Target, chorismate mutase from Actinomycetota: MAIRAIRGATCLTANIAEEMNDAVAELIDQMMIRNRVSSAQVISILLTGTPDLTCAFPAAGIRIHGLTDVPLMCAQEMNVVGALERVVRIMAQVETDQERSEVHHVYLRGAEVLRADLFDDSGQSGQSGQSGQSGKDAQGA

Starting design, an 86-residue minibinder: GLFIYLNIPVELEKLFEDLMRLLEKLQKRIGKDGMRISVREENGINKIEVVLKDPDDAYEVALKIYAVFKANGVSAARHMRIEVRQ

Folding the sequences together gives this model.
């Protein structure tokens, strides 16, 4: 058993609390399903929203959905020029037998473009510390 | 296994019918050994239990359930729970 981080992201079509609640619930469900993680294995959840999302705390969607025993924290995502709008991200810390390279990160509702959080095919420097290879777009074939 | 629980008030007849149509279609494709569906009514709630063996199937089924809720204008977060059992 090790501690692993699972990342996820989803996009909203508008700044609407009901849509946010559903999108967040869907995202956490898929993160848990894909990684075979029960609620008892979830240590903590950090949620971020881009600055244009002001309708609710994304954590409310987690509580409404029924994960009431897990510590949650919300933060505003950095307001970077050109960044994708109306994005909610989730970082979940879990106890699992999976190796880091076996963890499945989940991107829904148009957030799939964020999966390649490293390099594009132009050779731009990426962030270090990513786990495993993501199947990223833009690759020249 | 992977468990999906849906609690659908009987007043939401179209949602229930759309969900059952979806689930039965998916079960035909996945097979009864890989996807089991149980339905009962209790206190004005249609309770649907879906049990899946394969996480890839569960991933697809859950996504499609969320889509049915969206198409019906009903919030899924209040009516759906997922449980992963070791």
């Amino acid at each position: 058993m090790a501690i692993r981080a699972i990342r996820g992201a989803t996009c909203l079509t508008a700044n609407i609390a009901e849509e946010m609640n559903d999108a967040v619930a869907e995202l956490i469900d898929q993160m848990m399903i894909r990684n075979r993680v029960s609620s008892a294995q979830v240590i903590s959840i950090l949620l971020t929203g881009t600055p244009d999302l002001t309708c609710a705390f994304p954590a409310a969607g987690i509580r409404i959905h029924g994960l009431t025993d897990v510590p949650l924290m919300c933060a505003q995502e950095m307001n970077v020029v050109g960044a994708l709008e109306r994005v909610v991200r989730i970082m979940a810390q879990v106890e699992t037998d999976q190796e880091r390279s076996e963890v499945h990160h989940v991107y829904l509702r148009g957030a799939e473009v964020l999966r390649a959080d490293l390099f594009d095919d132009s050779g731009q420097s990426g962030q270090s510390g990513q786990s495993g290879q993501s199947g990223k777009d833009a690759q020249g074939a | 296994g992977l468990f999906i629980y849906l609690n659908i008030p009987v007043e939401l007849e179209k949602l229930f019918e759309d969900l059952m149509r979806l689930l039965e279609k998916l079960q035909k494709r996945i097979g009864k050994d890989g996807m089991r569906i149980s339905v009962r009514e209790e206190n004005g709630i249609n309770k649907i239990e879906v049990v899946l063996k394969d996480p890839d199937d569960a991933y697809e089924v859950a996504l499609k359930i969320y889509a049915v809720f969206k198409a019906n204008g009903v919030s899924a977060a209040r009516h759906m729970r997922i449980e992963v059992r070791q």

The site centres on a helical stretch of the target, where hydrophobic Ile33 sits among polar residues such as Asp22, Glu26, Asp29 and Gln30. It extends to the loop carrying Arg36 and to Ile64 and His65 in another helix. The binder meets it mainly with helix 2, strand 4 and the loop between them.

All structures and effects on binding here are computed, not measured. Each trial makes one mutation in the baseline, the best binder design so far.

## Trial 1: L2F

Leu2, in the binder's first strand, rests against target Ile33. Swap in L2F and the binder ends up far stronger in the prediction, making this the new baseline. Phe2 keeps the same partner, so the gain may come from a broad ring covering Ile33 more fully, though the contacts alone do not explain its size.

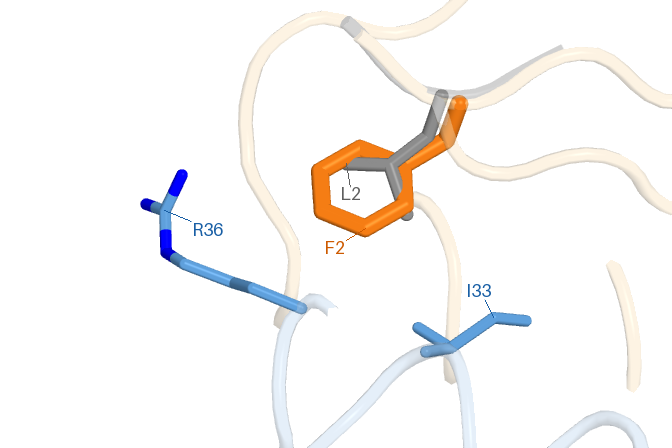
L2F, with the old side chain gray, the new one orange, and target Ile33 and Arg36 blue. Here and below, any dashes link polar atoms that lie close in one sampled model; only those that persist from model to model count as bonds in the text.

## Trial 2: A62N

Ala62, in binder helix 2, only grazes target Gln30 and Ile33. The A62N variant looks like a far better binder in the model and becomes the baseline.

Asn62 hydrogen-bonds to target Asp29 and Gln30 while lying against Asp29 and Ile33. Other binder residues adjust: Phe2 reaches target Arg36, Tyr66 settles against Asp29, and Ile82 shifts from Ile33 to Met32. The amide probably helps by giving the target's polar side chains a partner, which a methyl group cannot do.

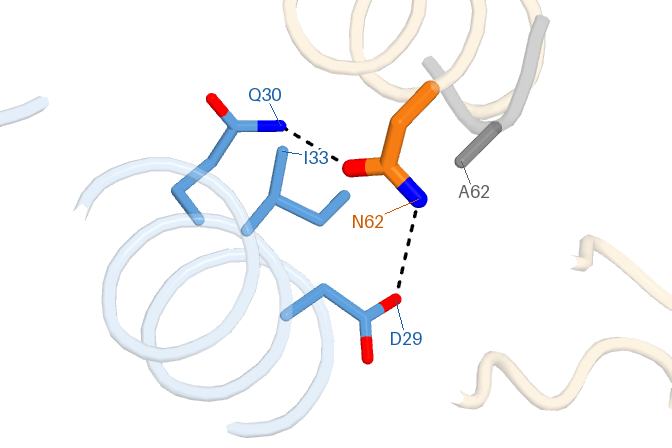
A62N beside target Asp29, Gln30 and Ile33.

## Trial 3: Q86N

Gln86, at the binder's C-terminus, hydrogen-bonds to target Gln41 and the backbone of Arg36. Put simply, Q86N is predicted to leave the binder sticking much as before, and the baseline stands. Asn86 makes both bonds, suggesting that the chain end can accommodate a shorter amide.

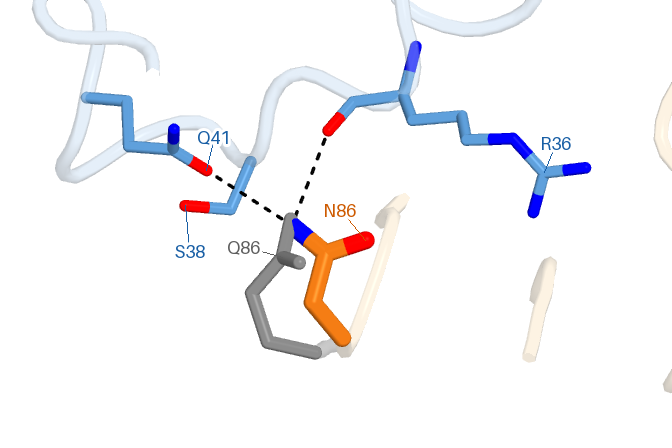
Q86N with target Arg36, Ser38 and Gln41.

## Trial 4: N62I

Binder Asn62 bonds to target Asp29 and Gln30 and touches Ile33. Swap in N62I and predicted binding ends up far weaker, so Asn62 stays. Ile62 lies against Gln30 and Ile33, but the hydrogen bonds are gone, and binder Leu63 loses contact with target Glu26 and Gln30. Since alanine and isoleucine both fare much worse than asparagine, this position seems to need polar pairing more than bulk.

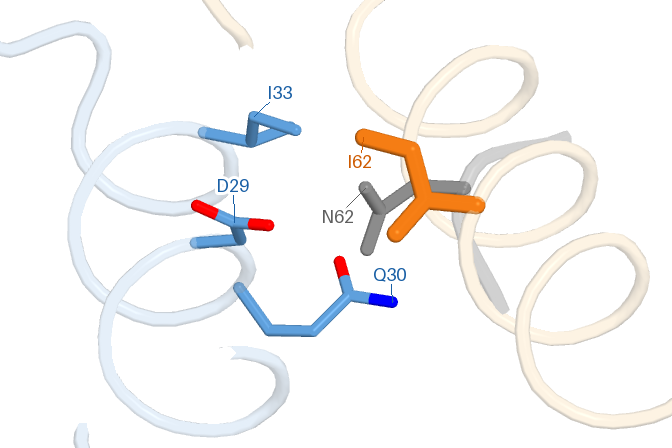
N62I facing target Asp29, Gln30 and Ile33.

## Trial 5: I82V

Ile82, in binder strand 4, sits against target Asp29 and Met32. The I82V variant looks like neither a better nor a worse binder in the model and is set aside. Val82 touches target Asp29 and Ile33, apparently trading one hydrophobic partner for another.

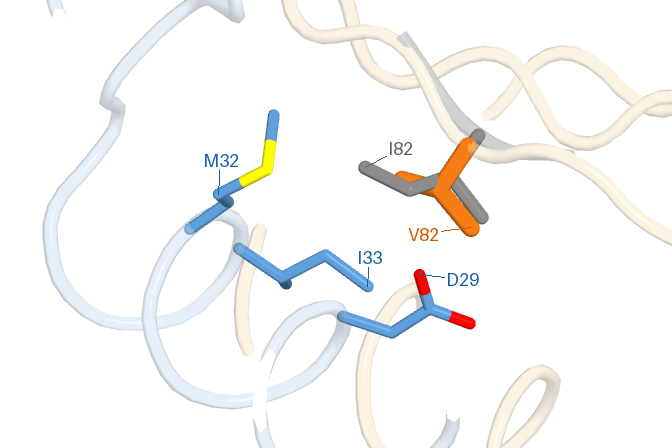
I82V near target Asp29, Met32 and Ile33.

## Trial 6: Y59A

Tyr59, in binder helix 2, leans on target Gln30 and Arg34, and its backbone hydrogen-bonds to Gln30. Put simply, Y59A is predicted to make the binder stick more tightly, and it joins the baseline.

Ala59 keeps only the backbone bond. Binder Ile82 moves from target Met32 back to Ile33, and binder Glu83 loses its bonds to target Ser39. These changes do not explain the gain; perhaps the bulky ring hinders the seating of the helix.

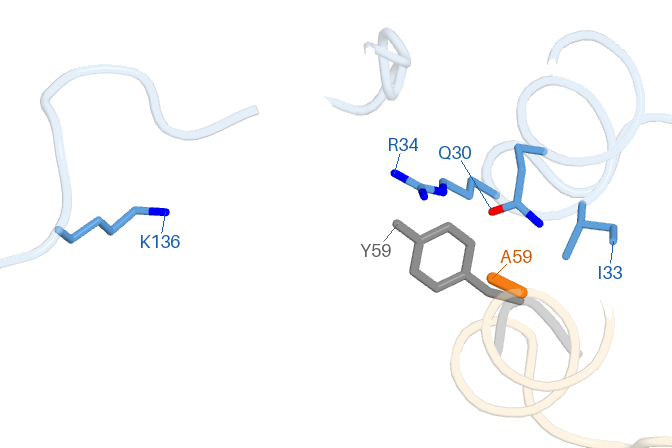
Y59A with target Gln30, Ile33 and Arg34.

## Trial 7: P55K

Pro55, early in binder helix 2, contacts target Arg36. Swap in P55K and the binder ends up far weaker in the prediction, so proline remains. The variant cannot be placed reliably on the target, leaving its contacts unknown. Repulsion between lysine and the positive Arg36 is one plausible cause.

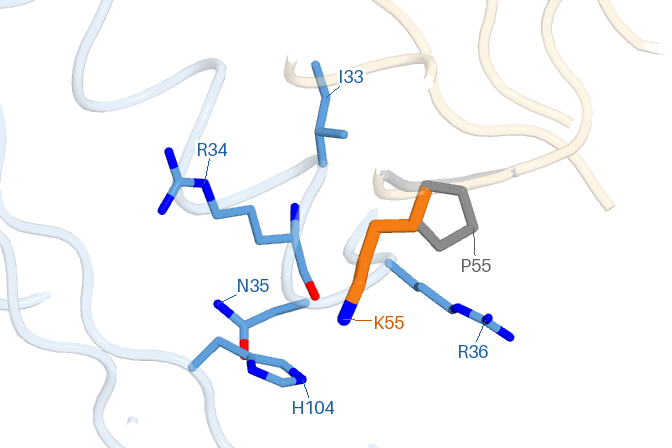
P55K overlaid on the baseline's pose, near target Arg34, Asn35 and Arg36.

## Trial 8: L63E

Leu63, in binder helix 2, touches target Glu26, Gln30 and Leu108. The L63E variant looks about level with the baseline in computed binding and is not kept. Glu63 only brushes Glu26 and Gln30, which suggests that leucine's packing contributes little.

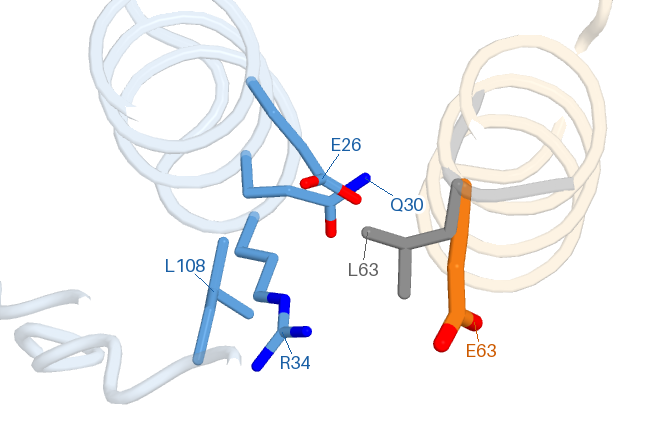
L63E among target Glu26, Gln30, Arg34 and Leu108.

## Trial 9: A58R

Ala58, in binder helix 2, makes only glancing contact with target Ile33. Put simply, A58R is expected to make the binder stick far less tightly, and Ala58 stays. No trustworthy arrangement of the complex emerges. A long, charged side chain may be hard to accommodate beside hydrophobic Ile33.

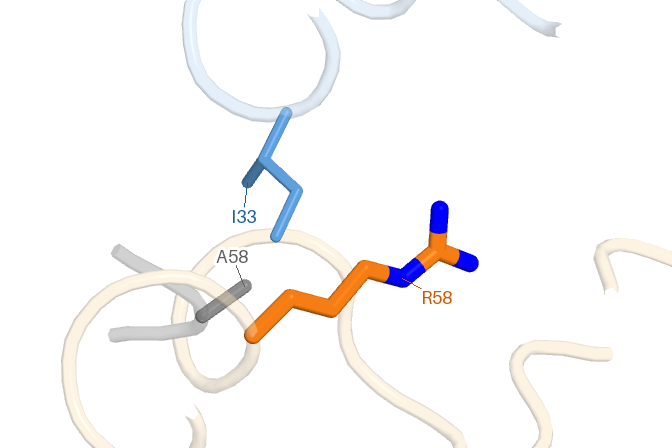
A58R next to target Ile33.

## Trial 10: I82L

Binder Ile82 now rests on target Asp29 and Ile33. Swap in I82L and the design ends up with much the same predicted binding, leaving the baseline unchanged. Leu82 keeps both partners, so the position of the branch seems unimportant. A new bond from binder Arg81 to the backbone of target His65 brings no evident benefit.

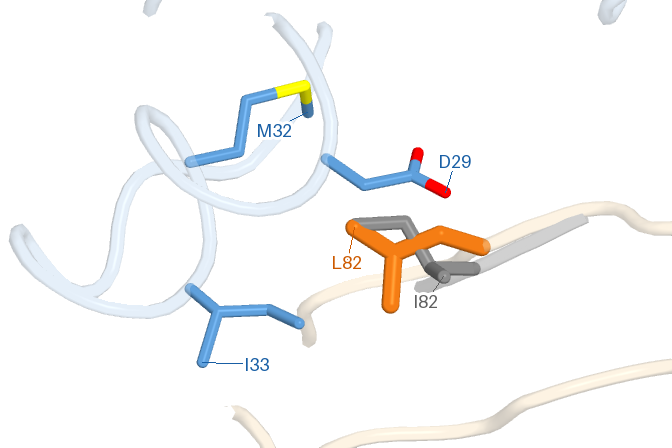
I82L beside target Asp29, Met32 and Ile33.

## Trial 11: I82V with Ala59 present

This trial repeats I82V on the current baseline, where binder Ile82 meets target Asp29 and Ile33. The variant looks neither stronger nor weaker in the model, and Ile82 stays. Val82 preserves both contacts, while binder Glu83 regains its bonds to target Ser39. Valine, leucine and isoleucine all appear adequate here.

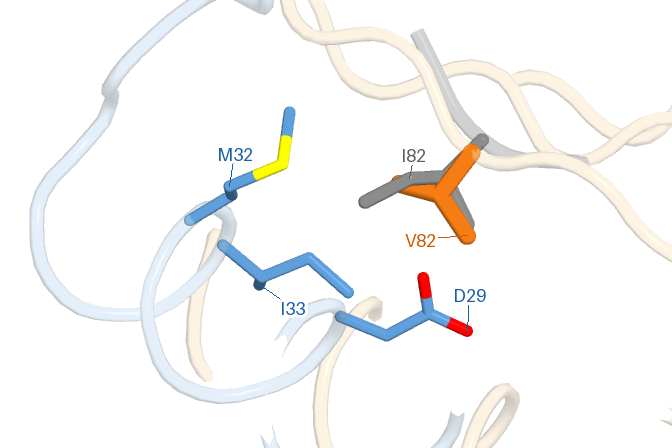
I82V with target Asp29, Met32 and Ile33.

## Trial 12: V84A

Val84, in binder strand 4, nestles against target Ile33, Arg36 and Val37. Put simply, V84A leaves the predicted grip about the same and is not carried forward. Ala84 retains only Arg36, but binder Ile82 picks up target Met32, and binder Glu83 engages target Ser38 and Ser39. These neighbours may compensate for the lost packing.

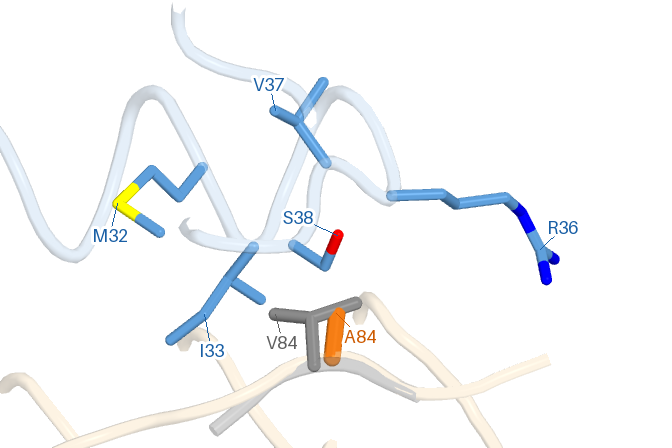
V84A near target Ile33, Arg36, Val37 and Ser38.

## Trial 13: A58M

Binder Ala58 lies just within reach of target Ile33. Swap in A58M and modelled binding ends up comparable, so the baseline holds. Met58 makes fuller contact with Ile33 while binder Phe2 loses it, perhaps an even exchange. Because methionine fits, the trouble with arginine is more likely its charge or shape than length alone.

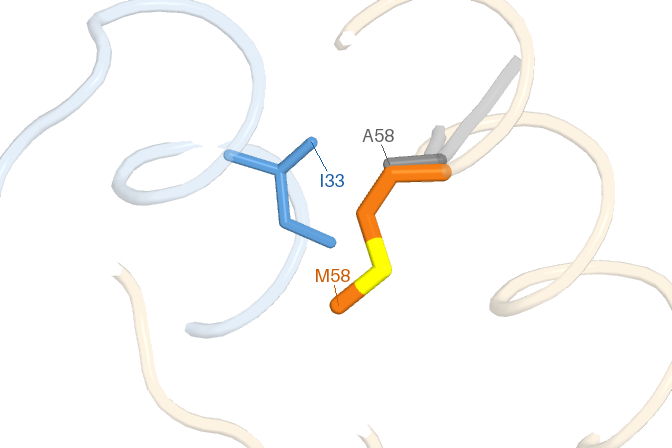
A58M beside target Ile33.

## Trial 14: F2M

Binder Phe2 lies against target Ile33. The F2M variant looks like an equally good binder in the prediction, and Phe2 is retained. Met2 touches target Arg36 instead, and binder Arg81 gains bonds to the backbones of target Ile64 and His65. A ring is therefore not essential in this background. Both residues may benefit from reaching farther than leucine, although leucine is only assessed in the starting design.

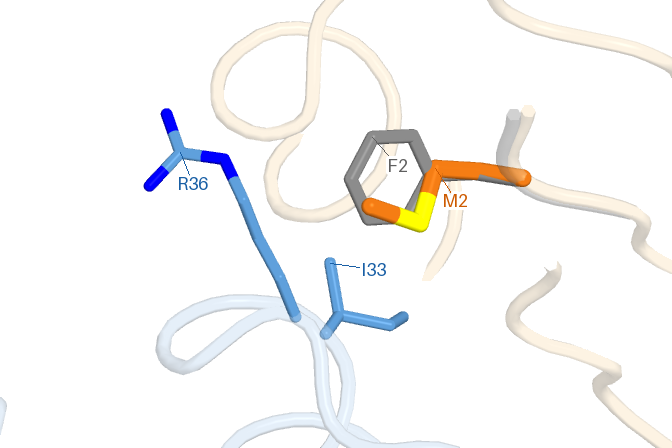
F2M with target Ile33 and Arg36.

## Trial 15: Y66F

Tyr66, in binder helix 2, lies across target Ala25, Glu26 and Asp29, hydrogen-bonding to Asp29 and the backbones of the other two. Put simply, Y66F is predicted to leave the binder holding about as tightly, so tyrosine stays. Phe66 loses those bonds but still covers Ala25 and Glu26. The hydroxyl seems to add little, perhaps because its bonds merely replace ones to water.

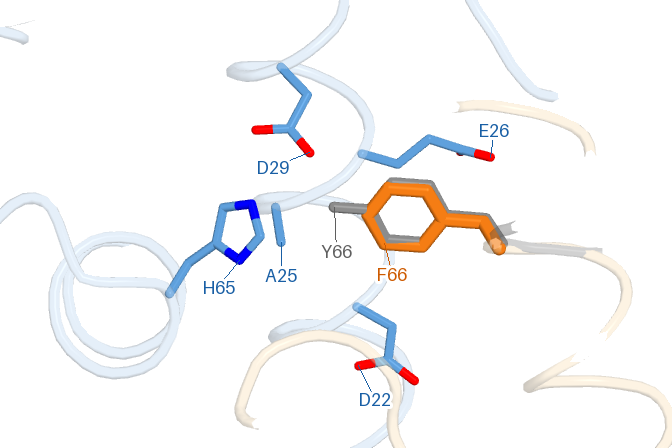
Y66F facing target Ala25, Glu26 and Asp29.

## Trial 16: L63S

Binder Leu63 contacts target Glu26, Gln30 and Leu108. Swap in L63S and computed binding ends up much like that of the baseline, which stands. Ser63 scarcely reaches Glu26 and Gln30. As with glutamate, this implies that the interface does not depend on a hydrophobic side chain here.

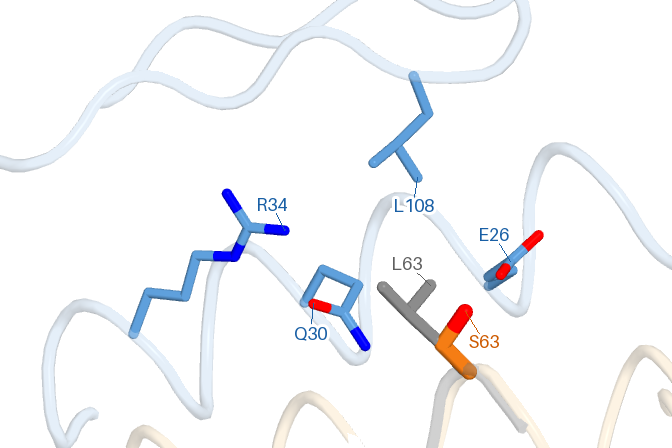
L63S among target Glu26, Gln30, Arg34 and Leu108.

## Trial 17: P55F

Binder Pro55 sits against target Arg36. The P55F variant looks like neither a better nor a worse binder in the model and is not adopted. Phe55 maintains the contact with Arg36. Proline's rigidity thus appears dispensable, which supports charge as the explanation for the lysine result.

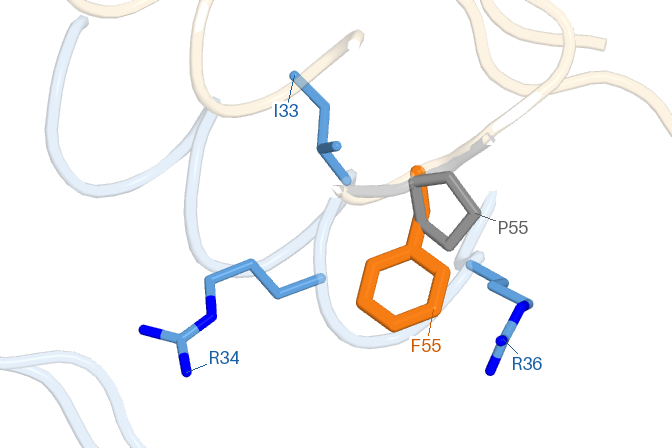
P55F near target Ile33, Arg34 and Arg36.

## What the target wants

The best design carries L2F/Y59A/A62N and is predicted to bind far better than the start, with a confidently modelled interface.

Its sequence: GFFIYLNIPVELEKLFEDLMRLLEKLQKRIGKDGMRISVREENGINKIEVVLKDPDDAAEVNLKIYAVFKANGVSAARHMRIEVRQ

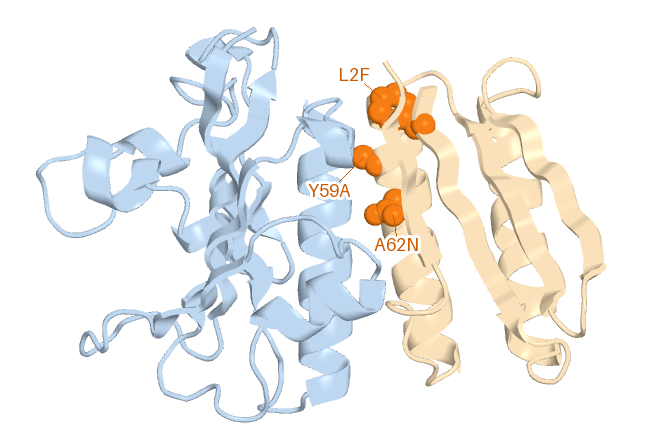
The final complex, with the target pale blue, the binder pale orange and the L2F/Y59A/A62N side chains as orange spheres.

The predictions favor a binder that surrounds target Ile33 with uncharged side chains and offers hydrogen bonds to the adjacent Asp29 and Gln30. On the binder, that means asparagine at 62, phenylalanine or methionine at 2, and small alanine over tyrosine at 59. The binder's Ser75 to Met80 segment also bonds to target Asp22 and His65, largely through its backbone, though no trial tests it.

Other binder positions allow more freedom, at least one mutation at a time: tyrosine or phenylalanine at 66, a branched aliphatic residue at 82, valine or alanine at 84, either amide at 86, and leucine, glutamate or serine at 63. Nonpolar residues suit 55 and 58. The predictions argue against lysine at 55, arginine at 58, and giving up the hydrogen bonds at 62 for hydrophobic bulk.